Biochemist: How does the starting minibinder sit on its target, the copper chaperone CopZ from a Bacillota bacterium?

Target: MFKIGRQKVELKVEGVSCPHCVLNIENAVAVLEGVKNVKVDVKRKSTKVEFDSDLVSLDKIKEIIWEQGFEVR

Starting design: SEALAEEAIRLVRRLNPGAVDDAERAIEDIRRASSREAKKRIAFRFHMRHMGAMSDEDAMSVNKIMVPIVNQ

A model of the two together, with the target as the first chain:
Amino acid sequence: MFKIGRQKVELKVEGVSCPHCVLNIENAVAVLEGVKNVKVDVKRKSTKVEFDSDLVSLDKIKEIIWEQGFEVR
Amino acid sequence: SEALAEEAIRLVRRLNPGAVDDAERAIEDIRRASSREAKKRIAFRFHMRHMGAMSDEDAMSVNKIMVPIVNQ
Repeated sequence: MFKIGRQKVELKVEGVSCPHCVLNIENAVAVLEGVKNVKVDVKRKSTKVEFDSDLVSLDKIKEIIWEQGFEVR
Repeated sequence: SEALAEEAIRLVRRLNPGAVDDAERAIEDIRRASSREAKKRIAFRFHMRHMGAMSDEDAMSVNKIMVPIVNQ
């Protein structure tokens, strides 16, 4: 049984260069209401996010990542 | 808008004086850009060009001041 609004995405993220960058992304995204999980993969240059799209938009998640000094492709 | 730009240039002059001219150009390019996505890309590329010349903390501080300039 799906939950309507629950989504999982993998975002390509440019600018990840250090371990502190990983924590900055994960911490900033994880505090958004509706985000259930976030994990940065430095090797793949990606960020996987599970979120409730009724509570937070993908555009908002991308905006938060950009504010931390990164770019979602 | 003028106050935000002046504050940003003061911060860059303090933390990374070699980037001041480039910061002035980046702010002007942001002002002239026709879309929010173009403005965001200009700010991101400025950050990438100069982040290596500062501590991570200083680079984040400079990036933080550029965010409201993009949002105008």

Structural biologist: Every structure and outcome here is predicted, not measured. On binder helix 3, Arg36 and Lys40 form salt bridges with target Glu63, and Lys40 also engages target Trp66. Phe44, His47 and Met48 cover the target loops around Gly15 and Gly69. On helix 4, Asn63 hydrogen-bonds to the backbone of target Glu67, while Val67 and Val70 rest against target Trp66.

Biochemist: With valine in place of Arg36, leucine in place of Phe44, glutamate in place of Met48 and lysine in place of Val70, does it bind less or more avidly?

Structural biologist: Far less avidly, by prediction. No reliable complex emerges. A salt bridge and three hydrophobic contacts are altered together, so no single substitution takes the blame.

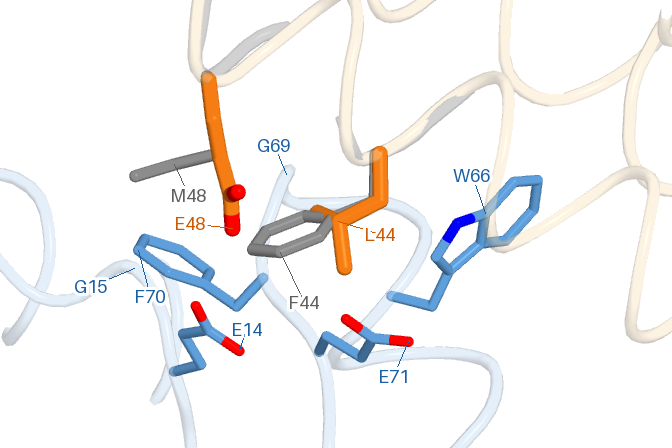
Leu44 and Glu48 overlaid on the earlier pose near target Gly15 and Phe70, with old side chains gray, new ones orange and target residues blue. Only one of the repeated predictions is pictured each time, with dashes for its possible hydrogen bonds; the text follows the consensus of the predictions, so the two can differ.

Biochemist: Does tyrosine in place of Arg36, alone, make a weaker binder?

Structural biologist: Yes, a far weaker one in the model, with no dependable placement. Neutral tyrosine cannot keep the salt bridge to target Glu63, which this starting interface may need.

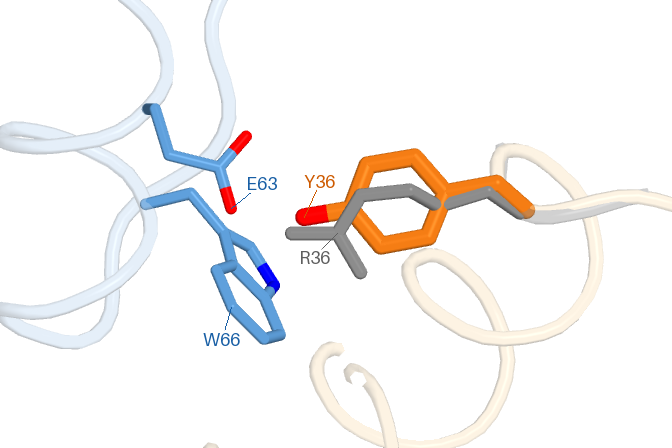
Tyrosine in place of Arg36, overlaid on the earlier pose near target Glu63 and Trp66.

Biochemist: With isoleucine in place of Arg41 and tyrosine in place of Phe44, which way would binding move?

Structural biologist: Sharply downward, the prediction says, leaving the pose uncertain. Arg41 only grazes target Glu71, whereas Phe44 nestles against target Glu14, Gly69, Phe70 and Glu71. An added hydroxyl may fit poorly there, though its effect isn't isolated.

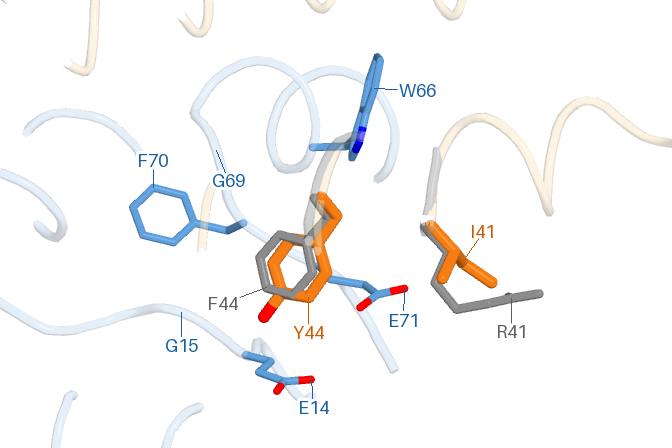
Tyr44 and Ile41 overlaid on the earlier pose near target Phe70 and Glu71.

Biochemist: Do tyrosine in place of Arg36, histidine in place of Asn63, glutamine in place of Lys64 and lysine in place of Asn71 weaken or strengthen the association?

Structural biologist: They strengthen the predicted association, and all four carry forward. Tyr36 lies against target Glu63 and hydrogen-bonds to it. His63 bonds to the backbone of target Trp66 and touches Trp66 and Gly69, while Gln64 takes over Asn63's bond to target Glu67. Lys71, at a previously idle position, forms salt bridges with target Glu63 and Glu67. These helix 4 contacts may compensate for losing Arg36.

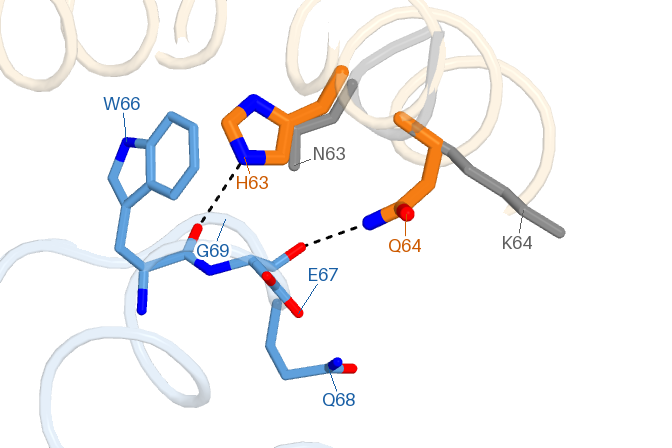
The His63 and Gln64 substitutions beside target Trp66, Glu67 and Gly69.

Biochemist: Does a variant with lysine in place of Phe44 and histidine in place of Gln64 bind less or more avidly than the best design so far?

Structural biologist: Much less avidly, as modelled, and without a trustworthy pose. Burying a charge where the ring sat is probably costly, and Gln64's bond to the target backbone may also go.

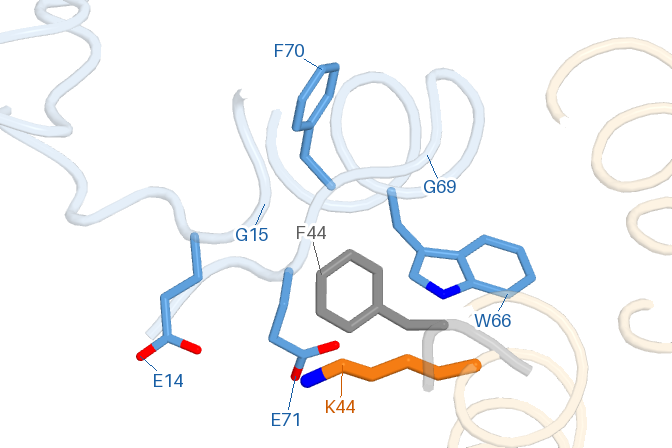
Lysine in place of Phe44 near target Glu14, Phe70 and Glu71.

Biochemist: Is the binder weaker with lysine in place of Phe44, leucine in place of Asp56, methionine in place of Val67 and histidine in place of Lys71?

Structural biologist: Yes, it is predicted to be far weaker, with no settled arrangement. Asp56 only brushes target Cys18. Likelier causes are losing the Phe44 ring, Lys71's salt bridges or Val67's fit against target Trp66.

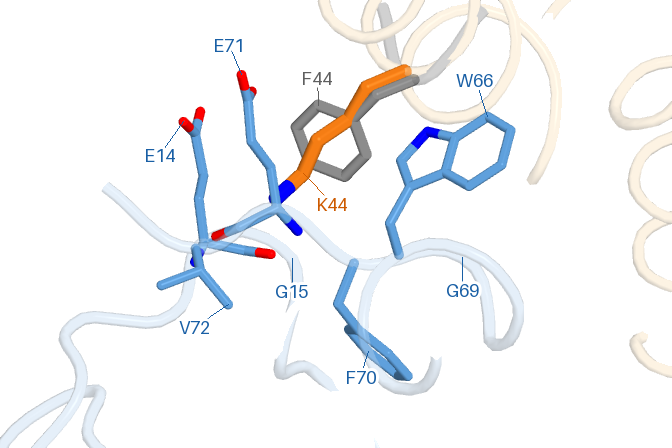
Lysine in place of Phe44, overlaid on the earlier pose near target Gly69 and Phe70.

Biochemist: If the best design so far acquires arginine in place of His47, where does binding go?

Structural biologist: Downward, in the model. Arginine keeps the contact with target Gly69 and adds a hydrogen bond to its backbone, but binder Met48 loses touch with target Gly15. The new bond apparently doesn't repay the disturbed packing.

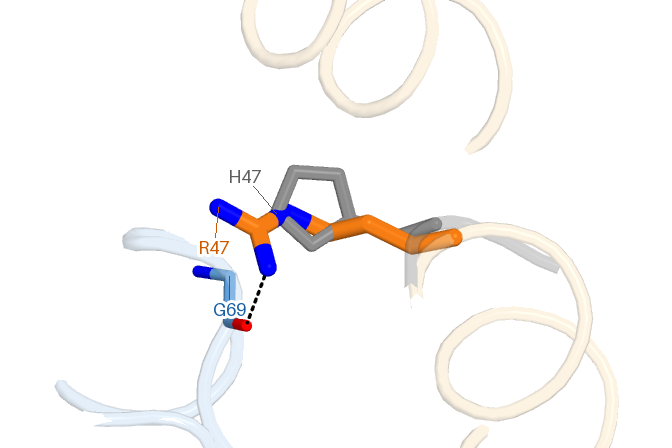
Arginine in place of His47 beside target Gly69.

Biochemist: Do arginine in place of His63 and asparagine in place of Lys71 weaken or strengthen the association?

Structural biologist: They greatly weaken the computed association, and no convincing complex forms. Asparagine cannot keep the salt bridges to target Glu63 and Glu67, and arginine may fit badly where histidine meets target Trp66 and Gly69.

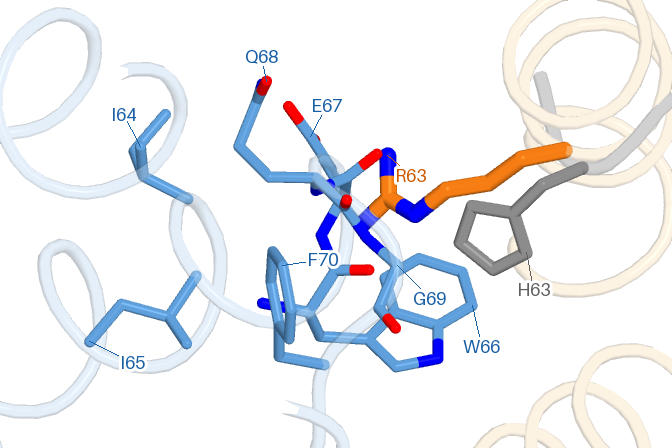
Arginine in place of His63, overlaid on the earlier pose near target Trp66 and Gly69.

Biochemist: Is binding less or more avid with phenylalanine in place of both Tyr36 and Met48, aspartate in place of His63 and histidine in place of Gln64?

Structural biologist: Far less avid, by prediction, with the pose unresolved. Position 36 loses its hydroxyl, and aspartate brings negative charge toward an acidic target helix. Either could hurt, as could the other two substitutions.

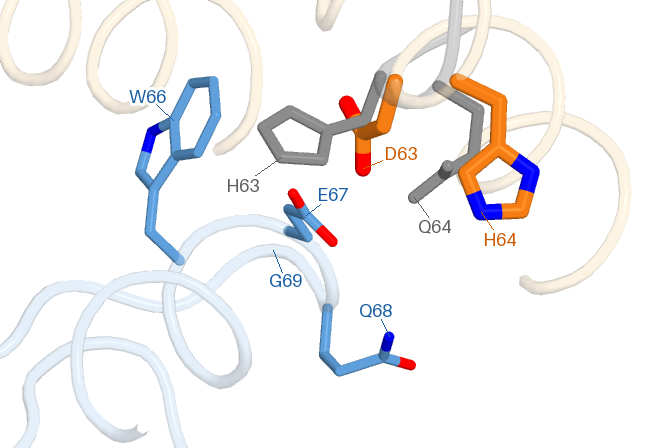
Asp63 and His64 overlaid on the earlier pose near target Trp66 and Glu67.

Biochemist: Does arginine in place of Met51 make a weaker binder?

Structural biologist: No, a stronger one is predicted, and Arg51 is kept. Methionine hardly reaches target Ser17, whereas arginine hydrogen-bonds to it and to the backbone of target Gly15. A long hydrogen-bond donor seems to suit this loop's oxygens.

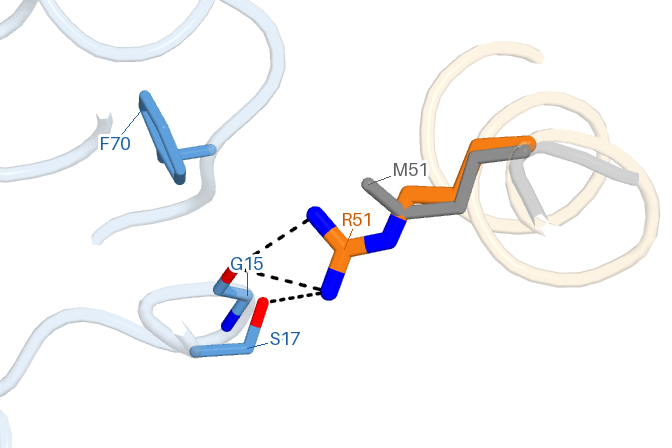
Arginine in place of Met51 beside target Gly15 and Ser17.

Biochemist: Which way would arginine in place of Ala38 move binding?

Structural biologist: Probably nowhere; the prediction stays about flat, and Ala38 remains. Neither residue holds a target contact. Binder Arg51 loses its bond to target Ser17, suggesting that bond is dispensable.

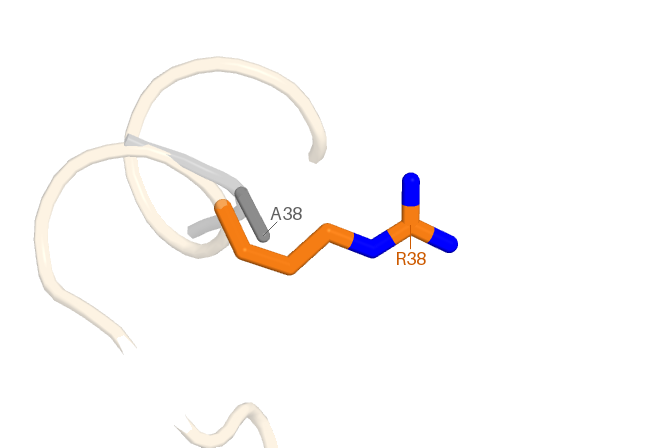
Arginine in place of Ala38, with no target residue close enough to draw.

Biochemist: Does aspartate in place of Glu6 weaken or strengthen the association?

Structural biologist: Neither, to judge by the model. Both acids sit on helix 1 without engaging the target, and Glu6 stays.

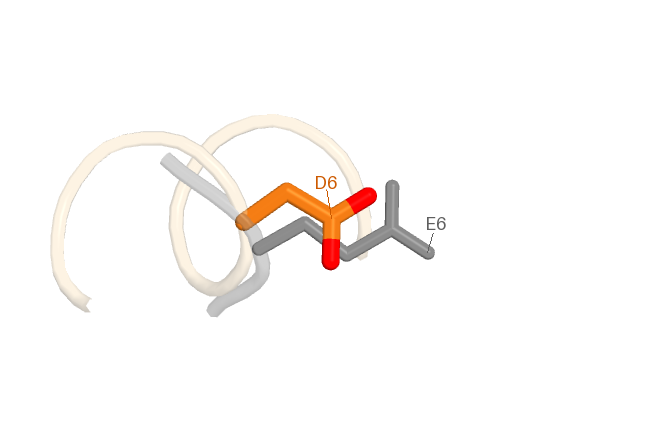
Aspartate in place of Glu6, with no target residue nearby.

Biochemist: With histidine in place of Phe44 and alanine in place of Asp56, does the variant bind less or more avidly?

Structural biologist: Far less avidly, as computed. Histidine touches target Phe70 and Glu71, hydrogen-bonding to the latter, but gives up target Glu14, Gly15 and Gly69. Binder Arg51 also releases target Ser17. Position 56 has no stable contact either way, so the smaller, more polar ring is the likelier cause.

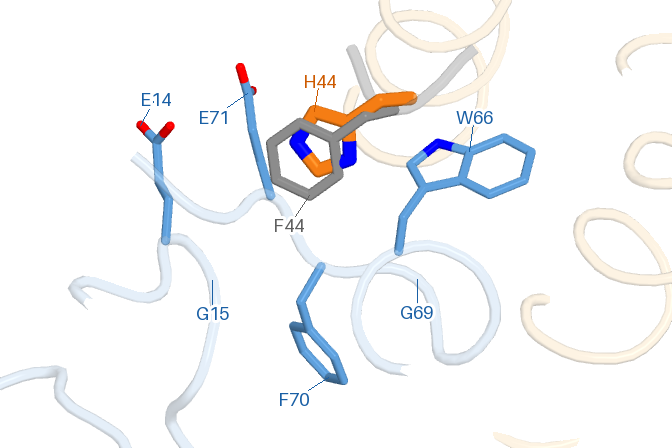
Histidine in place of Phe44 near target Gly69, Phe70 and Glu71.

Biochemist: Do serine in place of Ala33, glutamate in place of Tyr36, arginine in place of Lys40 and leucine in place of Phe44 make a weaker binder?

Structural biologist: Yes, predicted binding is far weaker. Glu36 loses contact with target Glu63, plausibly through repulsion. Leu44 gains target Trp66 but no longer reaches target Glu14 and Gly15. Arg40 preserves lysine's contacts and position 33 stays uninvolved, so suspicion falls on positions 36 and 44.

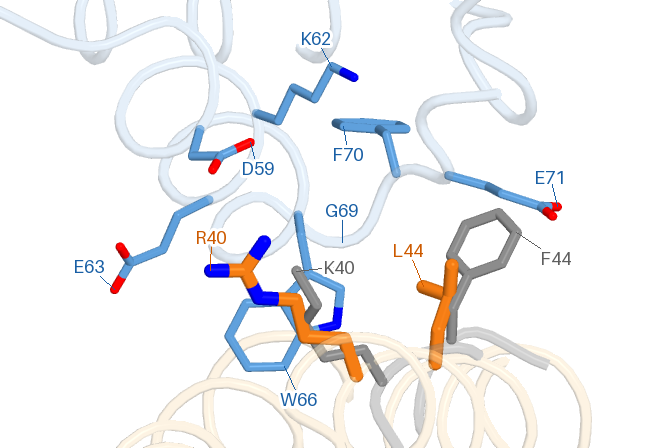
The Leu44 and Arg40 substitutions near target Glu63, Trp66 and Phe70.

Biochemist: With methionine in place of both Lys40 and Arg41, where would binding move?

Structural biologist: Steeply downward in the prediction, with no credible pose. Removing Arg41 should ease repulsion from target Arg73, but methionine cannot reproduce Lys40's salt bridge to target Glu63, which probably matters more.

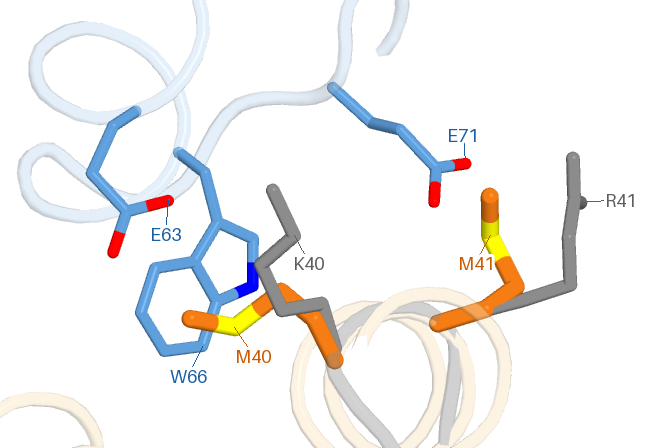
Met40 and Met41 overlaid on the earlier pose near target Glu63, Trp66 and Glu71.

Biochemist: Do glutamate in place of Arg31 and alanine in place of Pro68 weaken or strengthen the association?

Structural biologist: They strengthen the modelled association, and both are kept. Neither position steadily touches the target, before or after. Binder Lys71 settles against target Glu67 but loses its bridge to target Glu63, and binder His63 stops leaning on target Trp66. These contacts don't explain the gain. Removing proline might steady helix 4, but that is conjecture.

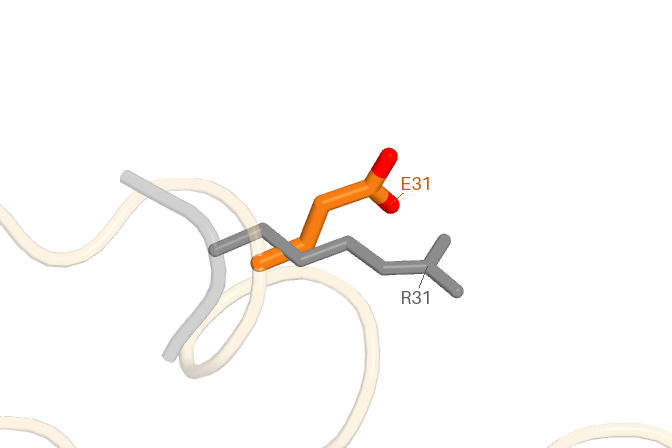
Glutamate in place of Arg31, with no target residue within drawing range.

Biochemist: Which design is best overall?

Structural biologist: That variant, which has a confidently modelled interface and is predicted to bind far better than the start.

Final design: SEALAEEAIRLVRRLNPGAVDDAERAIEDIERASSYEAKKRIAFRFHMRHRGAMSDEDAMSVHQIMVAIVKQ

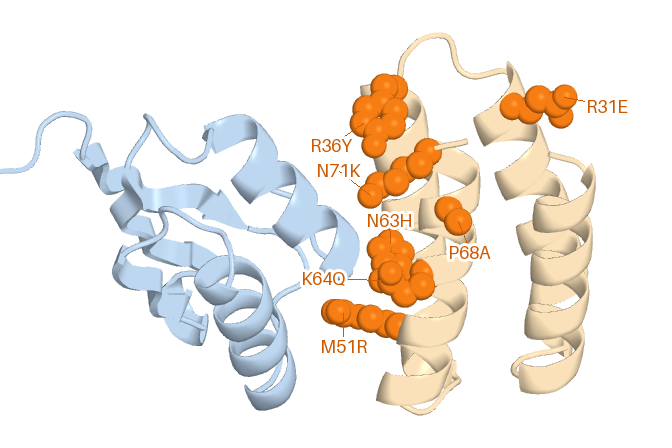
The final complex, with the target pale blue, the binder pale orange and side chains that differ from the start as orange spheres.

Biochemist: What does this target want from a binder?

Structural biologist: The predictions favor phenylalanine at binder position 44, spanning the target's Gly15 and Gly69 loops, with His47 and Met48 packed alongside and a long donor, Arg51, reaching the target backbone. For the target's acidic helix they favor positive Lys40 and Lys71, hydrogen bonds from Tyr36, His63 and Gln64, and hydrophobic Val67 and Val70 against target Trp66. Tyr36 succeeds only in company with the helix 4 substitutions.

They disfavor arginine at 47. Variants that replace Phe44, remove the charge of Lys40 or Lys71, or put acids at binder positions 36, 48 or 63 all fare badly too, though each carries other substitutions as well.